# Nanobody design against a Campylobacter CheX-like protein

The target was a chemotaxis phosphatase CheX-like domain-containing protein from an unclassified Campylobacter, possibly a single domain of it.

Target sequence: MFRAVEDSIKHFFEEILKGKLTQREHIEGELYGAAIMLKSEIEGEFNFYLFFSKEVFEHFRLVFLQNVTFHEGDFCDLAKECANEIIGYAKMKLNEKGGDYVLGIPEYLGRVDFENFKLDRALTFDLNGALLRVGYKKI

Starting nanobody, numbered sequentially along the chain: EVKLVESGGGLVQPGGSLRLSCAASGSTVRFIIMGWYRQTPGKQRDLVADILFSRPRFYGDSVKGRFTISRDNTKNTVYLQMNSLKPEDTAVYYCYGRDDNDNEYWGQGTQVTVSS

Predicted structure:
């Protein structure tokens, strides 16, 4: 399951957003969060959490939305879109291999302190100098 | 084989409304951008509107405020709600898609005619 999510993160940020993604151990700075459920009757229910620095959203803007000025509402929209696309792609790949996963609706968490989220598994990445973390808590 | 299939075109009076739909058929691909172009005889295709994932990205100047693009990502379906139609909106409307490998897809087109 989590390998599919890791592959989706790399595909989204490297192939779609044309960035260079490297794994990191530490994350710092102001982070914006989104959550999305991935559910399976066989494997259980997973609350996925995605935490983004503002610079990740700026990279997204530069690739697709160069003439758009971002406002606070745009972070909400983009965080939810990224959650939906990243975990949704992983869901699609898992289900192609016989999985029964169902994707929930993304929820915006606003500005977050990631230390308040005790995740069962997480990965931290550097996207051209911009930091992000993706992980889950099994329910 | 992926095909984009348009529907909802037709004849409408000035001031009227139409809703165009475009759905992907065949093998499922992940579209990053979907949208609509239109073409009148003797002219190049013009971008009418496009949508990045579920976020509208661009509207042509002549359609801003009158047309609304939206998308159902669960069905790979994009819609164009066209309100306050004018004779100059008469054209063949083409569905457009770009997948996550930068492959581009075009529909066959649907005629929209705005006339008394």
């Amino acid at each position: 399951m989590f390998r599919a999510v890791e592959d989706s993160i790399k595909h989204f940020f490297e192939e779609i957003l044309k960035g260079k993604l490297t794994q990191r151990e530490h994350i710092e700075g102001e982070l914006y969060g989104a959550a999305i459920m991935l559910k399976s009757e066989i494997e259980g229910e997973f609350n996925f959490y995605l935490f983004f620095s503002k610079e990740v959203f700026e990279h997204f803007r530069l690739v697709f939305l160069q003439n758009v000025t971002f406002h606070e509402g745009d972070f909400c929209d983009l965080a939810k879109e990224c959650a939906n696309e990243i975990i949704g792609y992983a869901k699609m790949k898992l289900n192609e291999k016989g999985g029964d996963y169902v994707l929930g609706i993304p929820e915006y968490l606003g500005r977050v302190d990631f230390e308040n989220f005790k995740l069962d598994r997480a990965l931290t990445f550097d996207l051209n100098g911009a930091l992000l973390r993706v992980g889950y808590k099994k329910i | 084989e992926v095909k984009l299939v348009e529907s909802g075109g037709g004849l409408v009076q000035p001031g009227g409304s139409l809703r165009l739909s475009c759905a992907a058929s065949g093998s499922t691909v992940r579209f990053i951008i979907m949208g609509w172009y239109r073409q009148t005889p003797g002219k190049q295709r013009d971008l009418v509107a496009d949508i990045l994932f579920s976020r509208p990205r661009f509207y042509g100047d002549s359609v801003k405020g009158r047309f609304t693009i939206s998308r159902d990502n669960t069905k790979n379906t994009v819609y164009l709600q066209m309100n306050s139609l004018k004779p100059e909106d008469t054209a063949v409307y083409y569905c457009y898609g770009r997948d996550d490998n930068d492959n581009e897809y075009w529909g066959q087109g649907t005629q929209v005619t705005v006339s008394s």

All structures and effects described here came from computational prediction, and none was measured in an experiment.

## Round 1: F53N/R57Y

With F53→N/R57→Y in CDR2, the nanobody was predicted to bind much worse than the starting baseline. Its F53 had rested against target F12, F60 and E85, while R57 hydrogen-bonded to the backbone of target F64 and lay against L65. The variant could not be placed reliably. Asparagine offers little nonpolar surface and tyrosine lacks arginine's flexible reach, so either replacement could have been responsible.

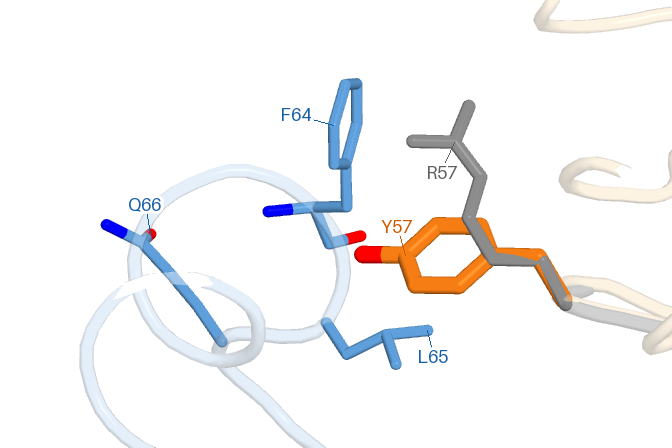
R57→Y overlaid on the baseline pose near target F64, L65 and Q66, with the old side chain gray, the new one orange and target residues blue. Dashes in these pictures mark polar contacts in a single prediction; the description keeps to bonds found in a majority of the models.

## Round 2: I32F/F53V

The predicted effect of I32→F/F53→V was strongly negative. In the baseline, I32 of CDR1 touched target I16 and F64, part of the same hydrophobic surface that held the binder's F53. No dependable pose emerged. Enlarging one side chain while shrinking the other may have spoiled the fit, though their effects could not be separated.

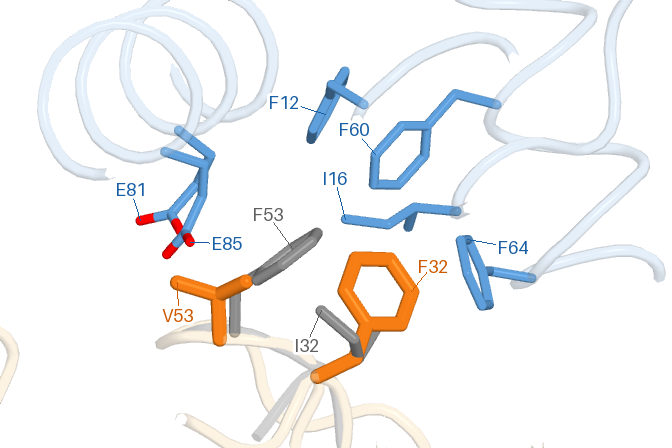
I32→F/F53→V overlaid on the baseline pose among target F12, I16, F60 and F64.

## Round 3: I32V

On its own, I32→V was predicted to be highly deleterious. Valine is only one carbon shorter than the isoleucine that met target I16 and F64, yet the binding mode became uncertain. The starting interface may have had little packing to spare, although the contacts did not explain so large an effect.

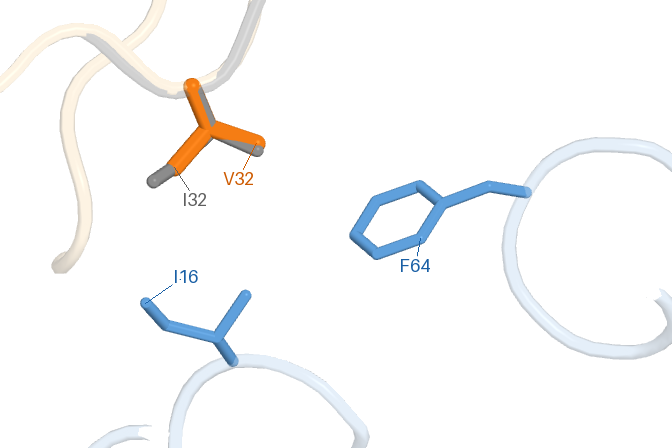
I32→V beside target I16 and F64.

## Round 4: S54Y

The S54→Y variant was predicted to bind far more weakly. This CDR2 serine had hydrogen-bonded to target E81 through both its backbone and its side chain. With tyrosine there was no trustworthy pose. A rigid ring moves the hydroxyl far from the backbone and may have been hard to accommodate against this acidic helix.

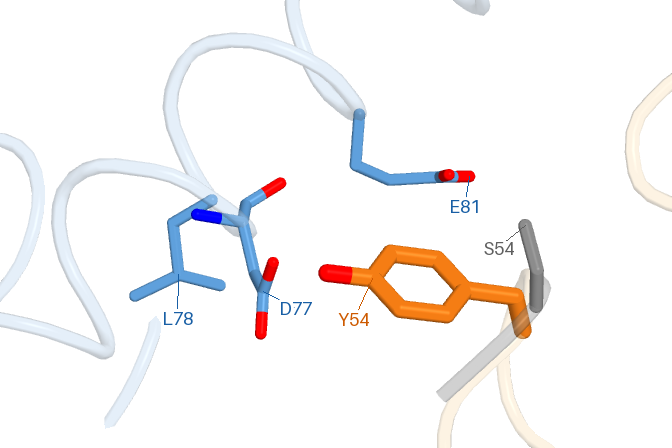
S54→Y near target D77, L78 and E81.

## Round 5: F53W

F53→W was also predicted to bind much worse, and its position on the target was unresolved. This time the binder's residue 53 stayed aromatic and was the only change. The space among target F12, F60 and E85 therefore seemed selective for shape, with the larger indole a poor substitute for a phenyl ring.

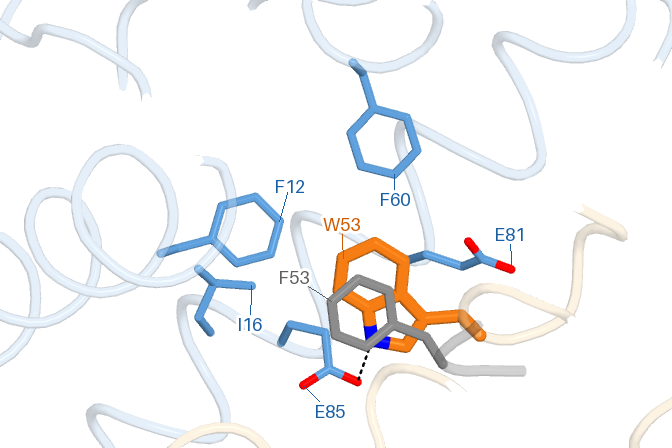
F53→W among target F12, I16, F60, E81 and E85.

## Round 6: R30G/R98G

For R30→G/R98→G, the predicted effect was large and negative. R30 in CDR1 had formed a salt bridge with target E85, hydrogen-bonded to its backbone and leaned on both E85 and Y89. R98 in CDR3 had only grazed target F64. The variant had no convincing pose. Losing R30 was the more obvious suspect, but either glycine could also have loosened its loop.

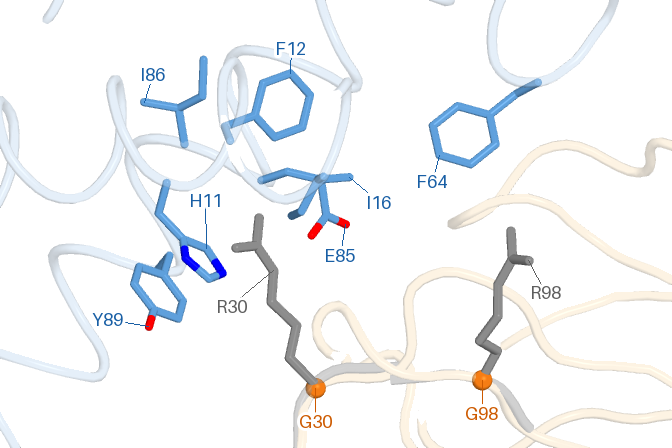
R30→G/R98→G overlaid on the baseline pose, with target residues including F64, E85 and Y89.

## Round 7: F31W

F31→W in CDR1 was predicted to be beneficial and became the new baseline. Neither ring made a consistent contact with the target, so direct contacts did not account for the gain. Tryptophan may have helped shape or support the loop that presents the binder's residues 30 and 32.

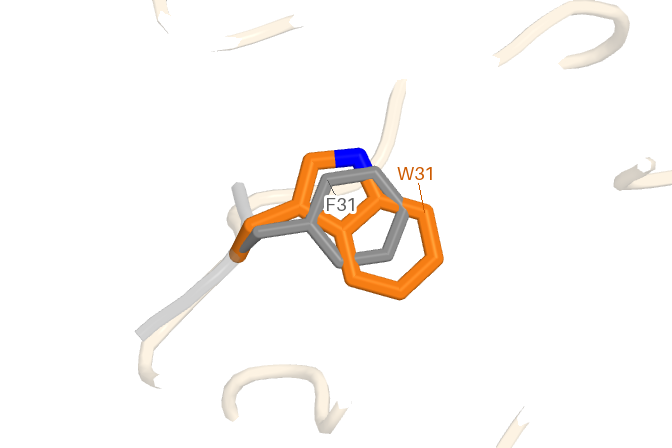
F31→W, with no target residue close enough to be drawn.

## Round 8: R57Q/F58W

Against the new baseline, R57→Q/F58→W was predicted to bind far more weakly. The binder's R57 had engaged the backbone of target F64 and the side of L65, whereas its CDR2 neighbor F58 only brushed F64. The complex could not be modelled with confidence. Glutamine can donate hydrogen bonds but is shorter and uncharged, and the added bulk at 58 was another possible cause.

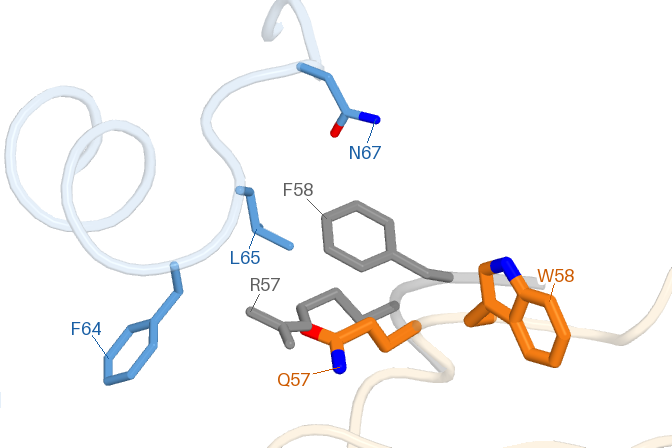
R57→Q/F58→W near target F64, L65 and N67.

## Round 9: R30G/S54A

Combining R30→G/S54→A was predicted to be strongly deleterious. In this baseline, the binder's R30 lay against target I16 and Y89 while retaining its salt bridge and hydrogen bond to E85, and S54 bonded to target E81. No clear pose survived. Both replacements removed groups that engaged the same target helix, which plausibly left that side poorly anchored.

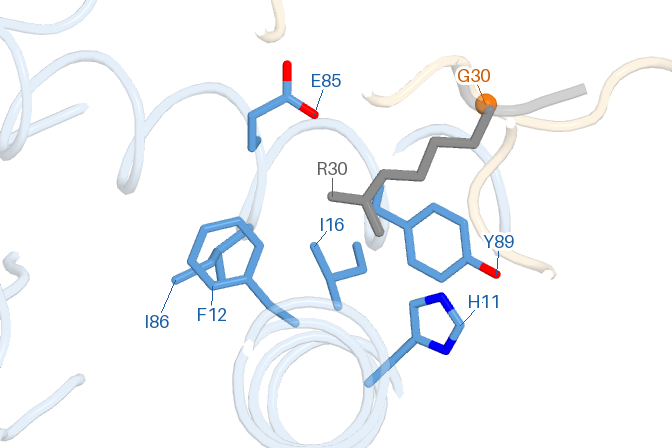
R30→G overlaid on the baseline pose near target I16, E85 and Y89.

## Round 10: L52V

The nanobody carrying L52→V was predicted to bind much worse. This CDR2 leucine had reached target F60, F64 and L65, but valine reached only F64. Elsewhere, the binder's R55 picked up target L78 but lost its salt bridge to D77, R57 lost its hydrogen bond to the F64 backbone, and D102 lost its salt bridge to K18. The shorter side chain apparently underfilled the hydrophobic patch and let the interface shift.

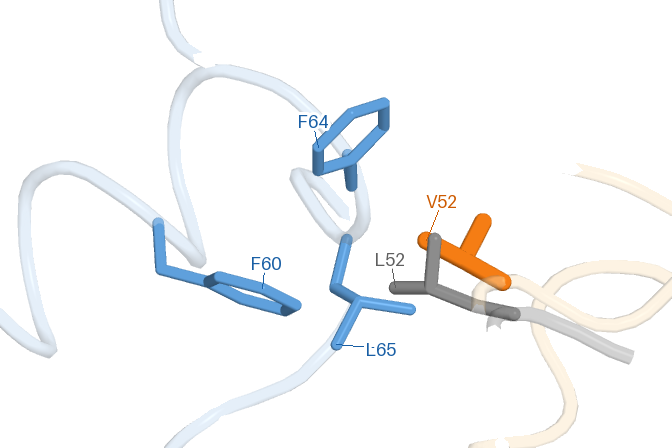
L52→V beside target F60, F64 and L65.

## Round 11: R55L

R55→L in CDR2 had a negative predicted effect, though a milder one than the preceding losses. The arginine had formed salt bridges with target D74 and D77. Leucine rested against target D77 and E81 but could not pair with their charges, suggesting that this acidic stretch favored a positive side chain over nonpolar contact.

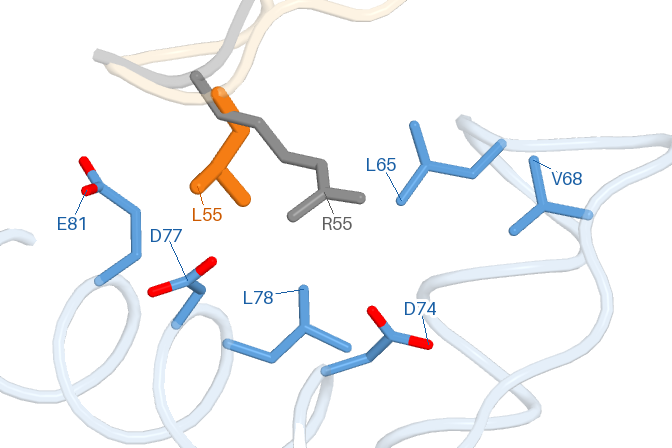
R55→L near target D74, D77, L78 and E81.

## Round 12: I32V/D100S

With I32→V/D100→S, the design was predicted to bind much more weakly. The binder's I32 had contacted target I16 and F64, while D100 in CDR3 hydrogen-bonded to target H11 and touched H11 and I16. The variant's placement was unreliable. Shortening both side chains may have thinned the packing around I16, but valine had already fared badly alone, so the serine's share was unclear.

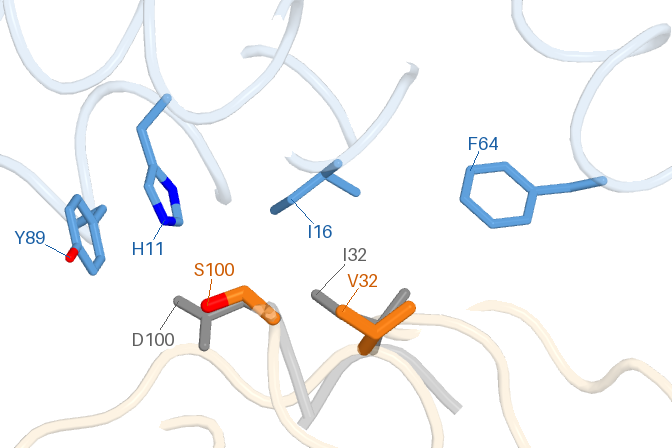
I32→V/D100→S near target H11, I16, F64 and Y89.

## Round 13: R30W/I32V

R30→W/I32→V was predicted to bind better and was carried forward as the baseline. The binder's W30 gave up arginine's salt bridge but still hydrogen-bonded to target E85, and its ring spread across E85, G88, Y89 and M92. V32 retained the contacts with target I16 and F64, and the binder's D100 gained a hydrogen bond to Y89.

Glycine has no side chain, so target G88 probably left room for a flat ring against the helix. That broader packing may explain why valine was tolerated here after the losses in rounds 3 and 12. However, W30 was never tested alone, so the gain belonged to the pair.

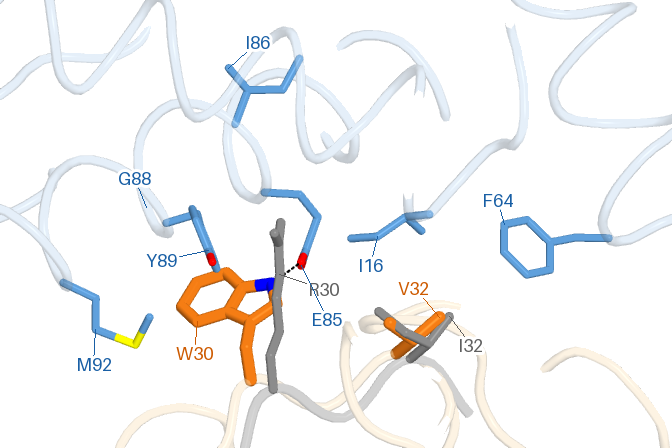
R30→W/I32→V with target I16, F64, E85, G88, Y89 and M92.

## Round 14: S54R/N101K

The predicted effect of S54→R/N101→K was positive, and both replacements joined the baseline. The binder's R54 hydrogen-bonded to target E81 through its backbone, where serine had been using its side chain. In CDR3, N101 had hardly reached target H11, and K101 found no lasting partner. The binder's I33 gained contact with target F64 and F53 with I16, while D100 lost its bond to Y89.

Added positive charge may have suited the acidic target, and a flexible arginine may have fitted where tyrosine had not. No new salt bridge appeared, though, and neither replacement could be credited individually.

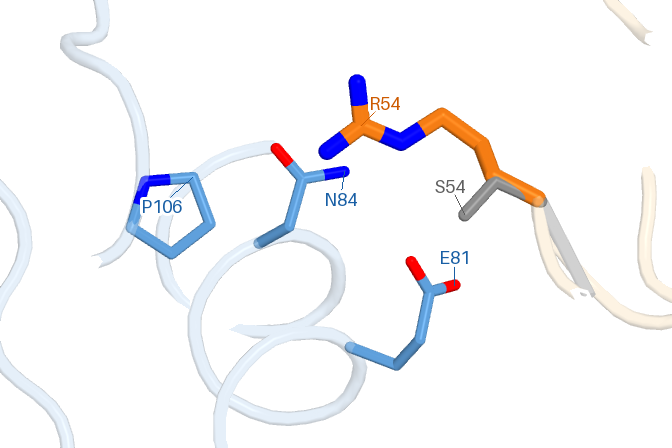
S54→R near target E81, N84 and P106.

## Round 15: R57H

R57→H was predicted to bind far worse, leaving the baseline unchanged. Histidine preserved the hydrogen bond to the backbone of target F64 but lost the contact with L65. The binder's F53 gained contact with F64, while I33 lost it, and R55 lost its salt bridge to target D74. The hydrogen bond alone seemed insufficient, and arginine's long stem may have helped seat CDR2.

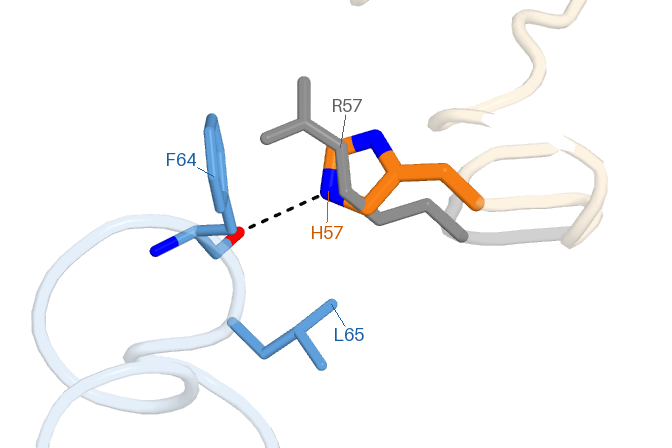
R57→H beside target F64 and L65.

## What the predictions favored

The best design came from round 14 and carried R30→W/F31→W/I32→V/S54→R/N101→K. It was predicted to bind much better than the starting nanobody, with a confidently modelled interface.

Final sequence: EVKLVESGGGLVQPGGSLRLSCAASGSTVWWVIMGWYRQTPGKQRDLVADILFRRPRFYGDSVKGRFTISRDNTKNTVYLQMNSLKPEDTAVYYCYGRDDKDNEYWGQGTQVTVSS

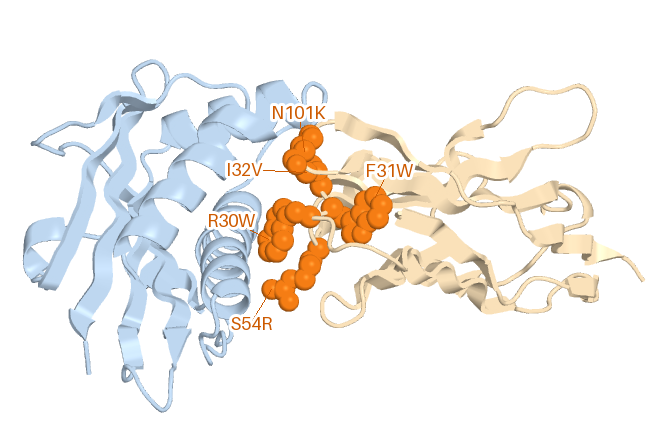
The whole final complex, with the target pale blue, the binder pale orange and side chains that differ from the start as orange spheres.

The predictions favored a closely fitted hydrophobic center over target F12, I16, F60 and F64, supplied by the binder's leucine at 52, phenylalanine at 53 and aliphatic residues at 32 and 33. Beside it, tryptophan at 30 covered the target helix from E85 to M92, accompanied by valine at 32. Tryptophan at 31 helped without steady contact.

Around that center, the favored binder had arginine at 55 for target D74, a backbone hydrogen bond from 54 to E81, and arginine at 57 for the F64 backbone and L65. Its aspartates at 100 and 102 met target H11 and K18, respectively, though neither was tested in isolation.

The predictions argued against shortening the binder's L52, enlarging F53, putting tyrosine at 54, removing the charge at 55 or swapping R57 for histidine. Every other variant that replaced F53 or R57 also lost ground, as did those with glycine at 30, although all of these included a second change. Valine at 32 was best avoided unless tryptophan at 30 came with it.